The target is a gammaproteobacterial 8-oxo-dGTP diphosphatase, a type of enzyme that clears oxidized nucleotides before they enter DNA. The binder is a 119-residue nanobody, numbered sequentially rather than by an antibody scheme.

Target sequence: MNINEKFLQVVIGIIGNSKGEFLLSTRHTKPIYNDYLEFPGGKVKSSETNEDALIRELREEITISAEEFYAMDSIVYQYDNLDVELHPYRVISYSGKPVANEEEDIIWVSKKCLEEKKILPGSVAVIYDLLS

Starting nanobody: QVQLQESGGGLVQAGGSLRLSCAASGTDISTAGNGWYRQAPGKQREWVAGIVGSGIKLYADFVKGRFTISRDNAKNTVFLQMNSLKPEDTAVYYCNRGEKRRKRDDNPWGKGTQVTVSS

A model of the two together, with the target as the first chain:
């Protein structure tokens, strides 16, 4: 039944604020590397639901507990012959304050600045669908 | 009935340029997003660039700096200016509305326009 198991299953959290900005993460804080930006999230483990993975990944990566969220349409994207199925969730509410783990940083990005940032292509496609 | 007609494809040498057009009828592109997608043989269709209703322009990383999306509301047409073309850009290029809403009964994609970049 799980024909889609050959696609890497990934969840991402779309978190906004009252200024209309979106929360994105980086792997480096040094400006000279022009950081990649991506929505927080990660791989879905074989024994959990997408929603469980979302909650776990957001807790692990940015130290928040997602409370209310809903699924957006999934997106299939190919990275160098790796097929990925992205499952975006719009996060409506959470507890805790977003704080990145040691190896990454977080940034609030305005809609205007999205044109100027180096963003992982799958994440840009999600932003395009979100803003459309 | 909404129709999107792609044109402007062709054969070009690496480093060359092409300008693709997406003429829309039955819809107003000034209030909705429009995007460009491409599909090479044996690969899945991938998003290339888009312009949303507000005018914000977004690009996939593999075309950033080389491709420019624009629209002419008076002509109800979206353009994709493709510069510094590479053989990897060879694909059928499609335009589609930025909304995820598609016709339920039919294929939402047009015929596309072939772009072939020779080395």

The site comprised the target's helical residues from K111 to L131, along with the neighboring strand and loop region from A71 to Y77. Nothing was measured in a lab: all structures and outcomes were computed.

At the start, target Y128 formed hydrogen bonds with the backbone of binder N34, G35 and G98, while binder W47, V52 and L58 packed against it. Each candidate was built on and compared with the baseline, the best design up to that point.

## Candidate 1

In simulations of the complex, the N34M, G50F, I51A variant was predicted to bind far less favorably than the baseline. No reliable pose emerged, so only the old contacts offered clues. Binder N34, in CDR1, had hydrogen-bonded to target Y128 through its backbone, and G50 and I51, in CDR2, had grazed the same tyrosine. A phenyl ring in place of glycine may have crowded it, although the three effects could not be separated.

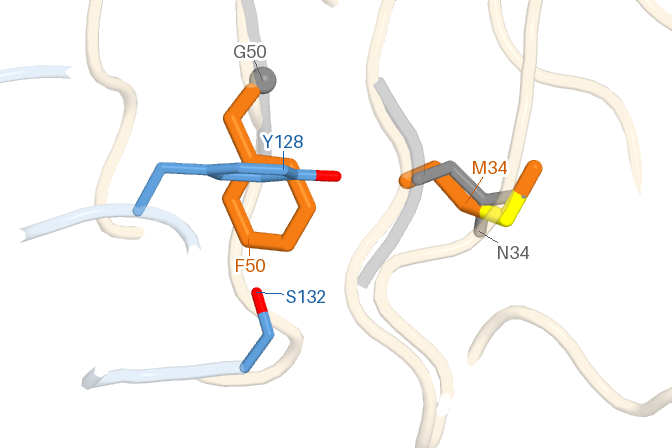
G50F and N34M near target Y128 and S132, overlaid on the baseline pose, with old side chains gray, new ones orange and target residues blue. These views use one predicted model apiece and draw its polar contacts as dashes; only those that persist from model to model count as bonds in the text.

## Candidate 2

L58G, G98Y and K100T together were predicted to be highly detrimental to binding, and the complex could not be placed with confidence. Binder L58 had rested against target I127 and Y128, a hydrophobic contact that glycine has no side chain to supply. In CDR3, tyrosine added bulk where G98 had bonded to Y128, and threonine removed a positive charge lying at the edge of target D73.

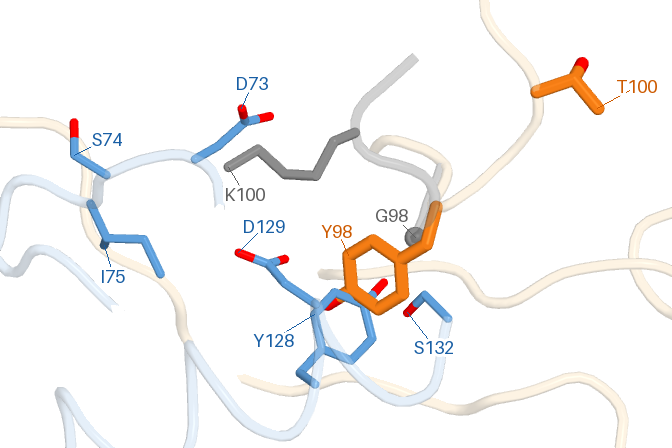
G98Y and K100T overlaid on the baseline pose, with target D73, Y128 and D129.

## Candidate 3

For this binder, I51E, L58I and E99T were expected to hinder binding severely. The model found no dependable pose. Binder E99 had lacked any lasting target contact, which made the other changes easier to suspect. I51E put a charge at a hydrophobic position near target Y128, and L58I moved the side chain's branch closer to the backbone, perhaps spoiling its fit against target I127 and Y128.

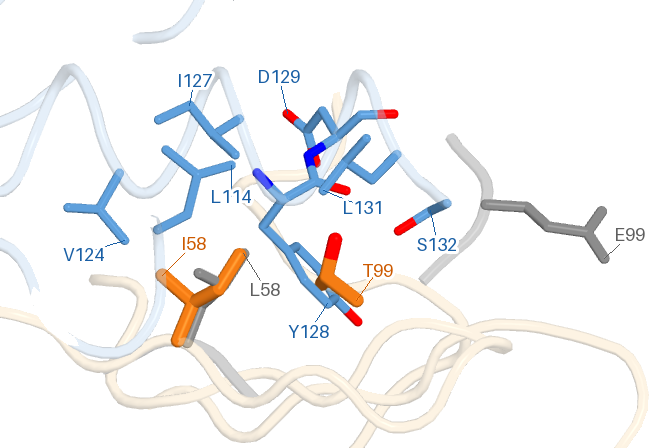
L58I and E99T overlaid on the baseline pose, with target V124, I127, Y128 and L131.

## Candidate 4

Relative to the baseline, L58F and G98R seemed to favor complex formation strongly in the model. Where binder L58 had covered target I127 and Y128, the broader phenylalanine also reached V124 and L131, a nonpolar patch well suited to an aromatic ring. Binder G98 had offered a backbone hydrogen bond to Y128. Arginine instead laid its long side chain against that tyrosine and formed salt bridges with target D73 and D129.

The pose shifted as well. Binder K103 gained a hydrogen bond to the backbone of target A71, and binder R104 packed against D73 and bonded to it through its own backbone. Both substitutions made chemical sense, but neither could be credited alone. The pair was carried forward as the new baseline.

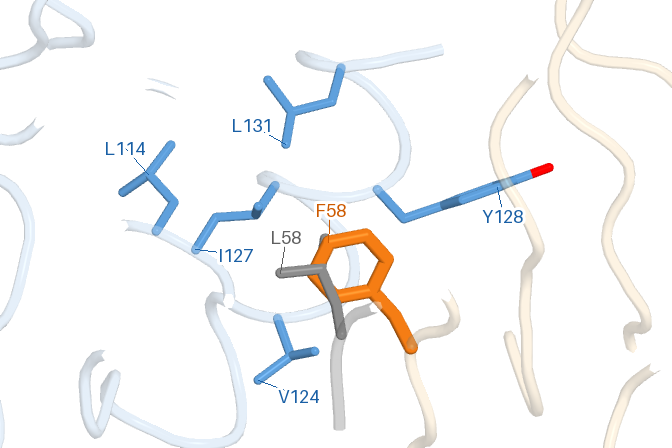
L58F among target L114, V124, I127, Y128 and L131.

## Candidate 5

With G35T and R104P, predicted binding was much worse, and no trustworthy pose remained. Binder R104 had formed a salt bridge and a backbone hydrogen bond with target D73, and had also bonded to the backbone of target S74. Proline has neither a positive charge nor a backbone NH. Threonine may also have disturbed the close approach of binder position 35 to target Y128.

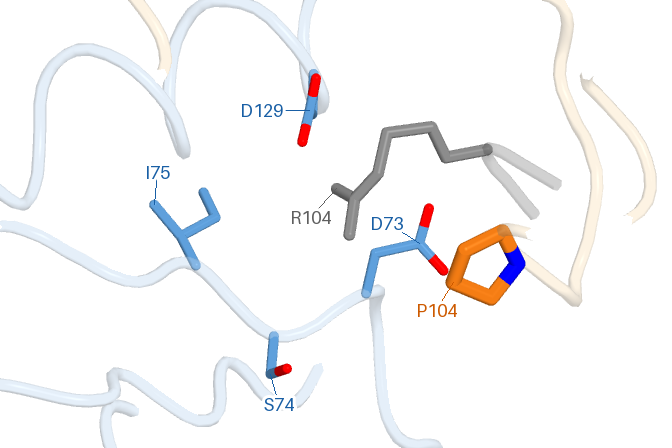
R104P beside target D73, S74, I75 and D129.

## Candidate 6

The R98H, K103G variant was computed to bind far less favorably than the baseline, with no well-defined pose. Histidine is shorter than arginine and mostly uncharged at neutral pH, so it was a poor stand-in for binder R98 between target D73 and D129. Glycine removed the K103 side chain that had lain against D73 and bonded to target A71. The loss of positive charge facing this acidic patch was a plausible cause.

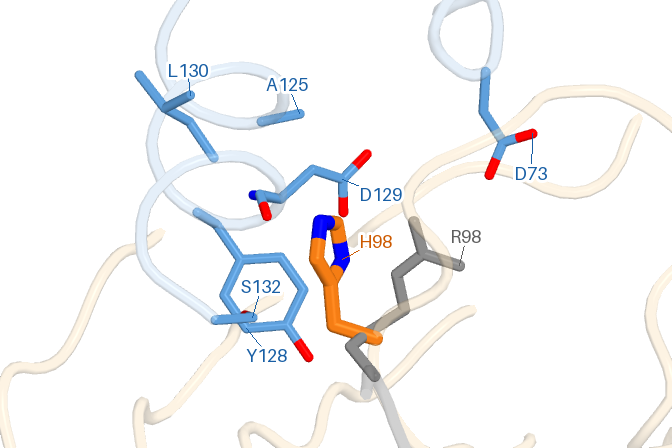
R98H overlaid on the baseline pose, with target D73, Y128 and D129.

## Candidate 7

Y59R, K100I and R104I were likely, by prediction, to be very harmful to binding. The pose became uncertain. Binder Y59 had only brushed target V124, and K100 had sat near the like-charged target K111, so removing that lysine might have eased repulsion. Any such benefit was hidden in a variant that also replaced R104 with a side chain unable to pair with target D73.

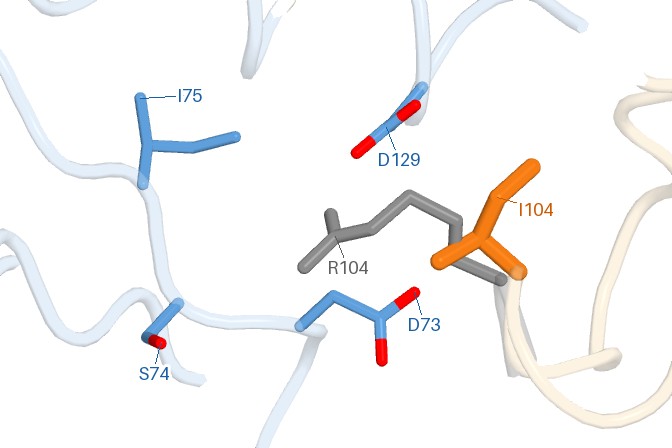
R104I overlaid on the baseline pose, with target D73, S74, I75 and D129.

## Candidate 8

G33Y, N96D and R98N were computed to hinder binding greatly and yielded no credible pose. Asparagine could not reproduce the salt bridges from binder R98 to target D73 and D129. Binder G33 and N96 had both lightly touched target Y128, so tyrosine risked crowding, while aspartate brought negative charge toward an already acidic region.

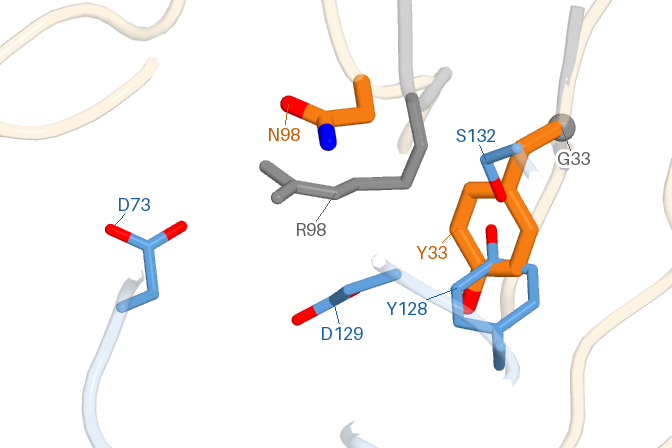
R98N and G33Y overlaid on the baseline pose, with target D73, Y128, D129 and S132.

## Candidate 9

G35N, G50T and V52Y appeared in the model to strongly disfavor complex formation, leaving the pose unresolved. All three enlarged binder residues around target Y128: G35 had hydrogen-bonded to it, G50 had skimmed it, and V52 had packed against it and target L131 and S132. There may simply have been too little room.

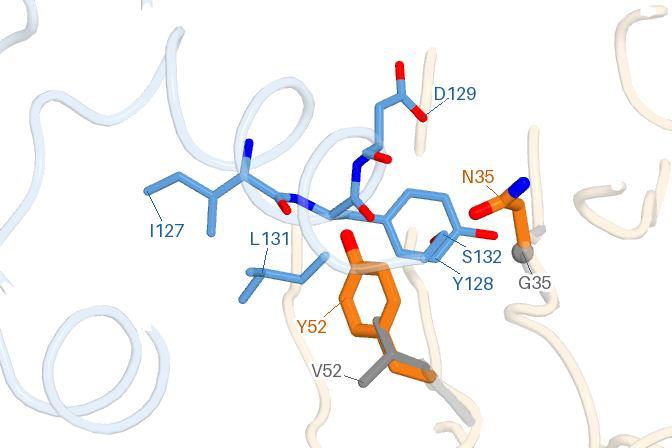
V52Y and G35N overlaid on the baseline pose, with target Y128, L131 and S132.

## Candidate 10

The G53E, I56T, R101G variant was predicted to bind about as well as the baseline. Binder positions 53 and 101 made no persistent target contact before or after. Binder I56 had leaned on target E115, and threonine kept that contact while adding a hydrogen bond, as a hydroxyl can with a carboxylate. Binder S54 also bonded to E115. However, the R98 salt bridge to target D73 and the K103 bond to target A71 disappeared, so gains and losses may have cancelled. The baseline was kept.

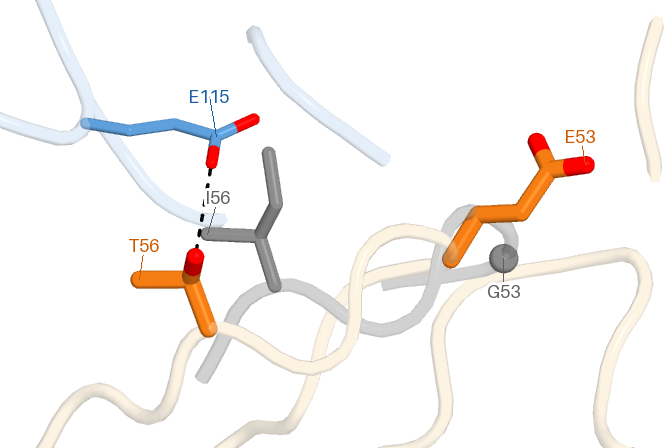
I56T and G53E, shown with target E115.

## Candidate 11

The I56F, Y59L variant was predicted to bind less favorably than the baseline. Binder F56 still packed against target E115, and L59, like the tyrosine before it, made only glancing contact with target V124. Farther off, binder Q44 gained contact with target F7, while binder K103 lost its bond to target A71. These small changes did not clearly explain the decline.

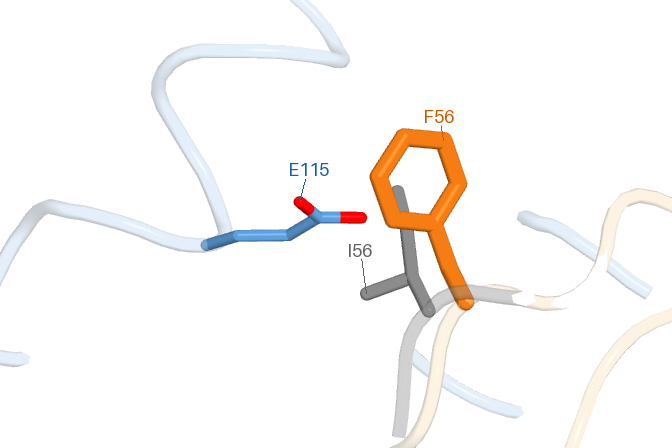
I56F next to target E115.

## Candidate 12

G33S and R104L were predicted to be strongly detrimental. Binder S33 packed against target Y128 and S132, which glycine had only grazed, and hydrogen-bonded to S132. Leucine at 104, however, scarcely reached target D73, giving up arginine's salt bridge and its hydrogen bonds to D73 and S74. Binder K103 also lost its bond to target A71, and V52 its contact with S132. The loosened CDR3 contacts probably outweighed what serine added.

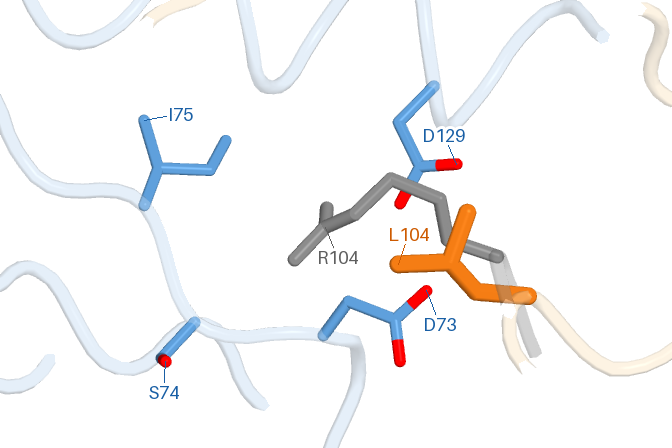
R104L beside target D73, S74, I75 and D129.

## Candidate 13

For this binder, G50W and K103M were expected to impair binding heavily, and no confident arrangement was found. Tryptophan put the largest side chain where binder G50 had sat just beside target Y128. Methionine kept roughly the length of binder K103 but lacked its charge near target D73 and the amino group that could bond to the A71 backbone. Either change could have been responsible.

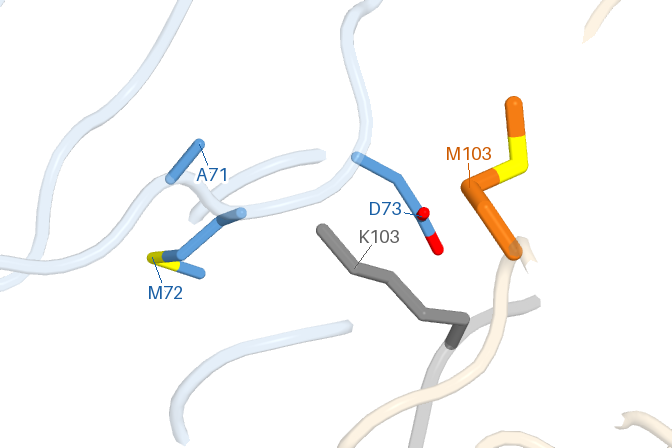
K103M overlaid on the baseline pose, with target A71, M72 and D73.

## Candidate 14

Relative to the baseline, G50P, V52F and F58Q seemed to disfavor the modelled complex sharply, with no reliable pose. Glutamine replaced the binder ring covering target V124, I127, Y128 and L131 with a polar group ill suited to that patch. Proline constrained the CDR2 backbone near Y128, and phenylalanine may have overfilled the space binder V52 had occupied against Y128 and L131.

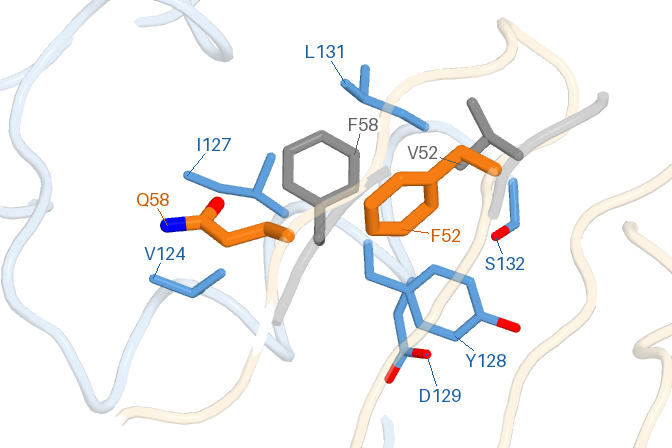
F58Q and V52F overlaid on the baseline pose, with target V124, I127, Y128 and L131.

## Candidate 15

With V52I, I56T and N107S, predicted binding improved. Binder I52, only one carbon larger than valine, kept the packing against target Y128 and L131, though not S132. T56 again added a hydrogen bond to its contact with target E115. Binder position 107 had no sustained target contact either way, and R104 lost its salt bridge to target D73.

Since I56T had also appeared in the neutral candidate 10, the gain could not be assigned to it alone. All three substitutions passed into the new baseline.

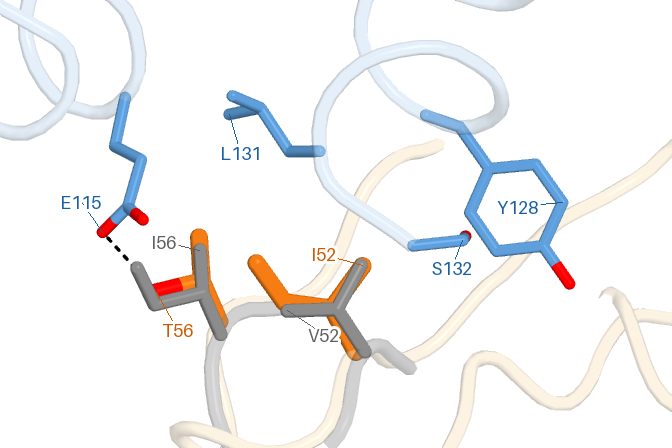
V52I and I56T with target E115, Y128, L131 and S132.

## Candidate 16

In simulations, the G50S, N96H variant was predicted to bind far less favorably than the baseline and had no dependable pose. Both binder positions had made only light contact with target Y128, and both side chains grew. The result suggested that even modest additions around this tyrosine could be costly, though it did not show which one mattered.

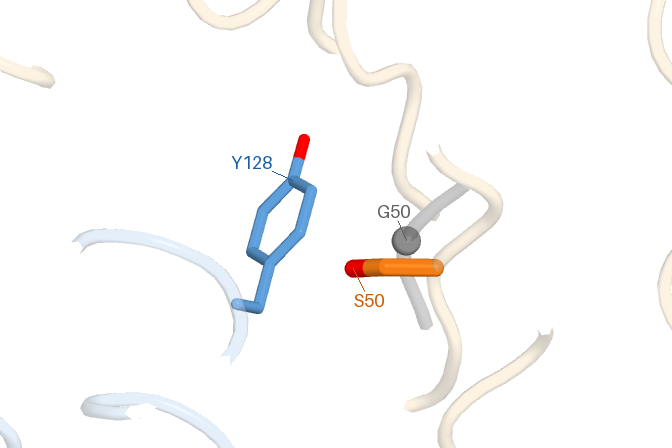
G50S near target Y128.

## Candidate 17

T56S and R102S were computed to be detrimental to binding. Serine at binder position 56 preserved both the packing and the hydrogen bond with target E115. Binder R102 had only skirted target D73, but in the variant S102 made no steady contact, K103 lost its bond to target A71, and R104 lost its packing and backbone bond to D73. R102 may have helped hold CDR3 against the acidic patch, although an effect of removing threonine's methyl group could not be excluded.

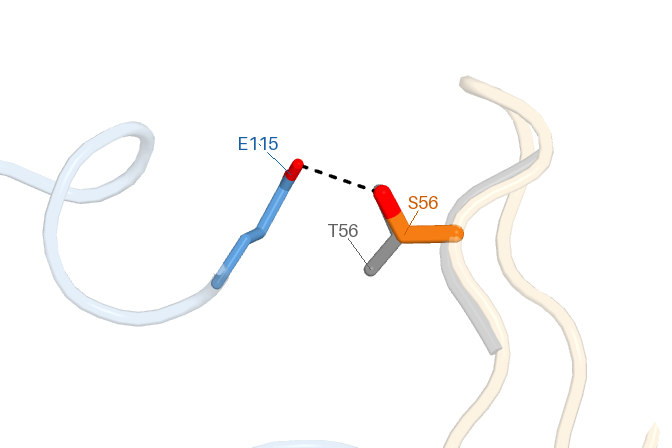
T56S next to target E115.

## The final design

Candidate 15 was the best overall. It carried V52I, I56T, L58F, G98R and N107S, and was predicted to bind far better than the starting nanobody, with a confidently modelled interface.

Final sequence: QVQLQESGGGLVQAGGSLRLSCAASGTDISTAGNGWYRQAPGKQREWVAGIIGSGTKFYADFVKGRFTISRDNAKNTVFLQMNSLKPEDTAVYYCNRREKRRKRDDSPWGKGTQVTVSS

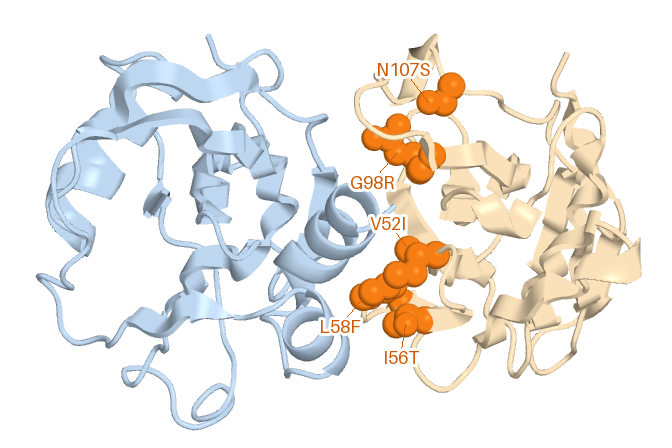
The final complex, with the target pale blue, the binder pale orange and side chains that differ from the start as orange spheres.

The predictions favored a binder that closely enclosed target Y128. Binder N34 and G35 supplied backbone hydrogen bonds, while W47, an aromatic ring at 58 and a compact aliphatic residue at 52 covered the hydrophobic surface formed with target V124, A125, I127 and L131. A small hydroxyl-bearing residue at binder 56, threonine in the best design, suited target E115. The acidic target pair D73 and D129 favored long, positive side chains in CDR3: R98 and R104 made the salt bridges, K103 reached the backbone of target A71, and R102 possibly supported them.

The changes to avoid were replacing binder G35 or G50, putting an aromatic residue at 52, trading the ring at 58 for a polar group, and removing positive charge at 98, 103 or 104. Every candidate with such a change was predicted to bind much worse, though each carried other substitutions too, so these cautions remained inferences from recurring patterns.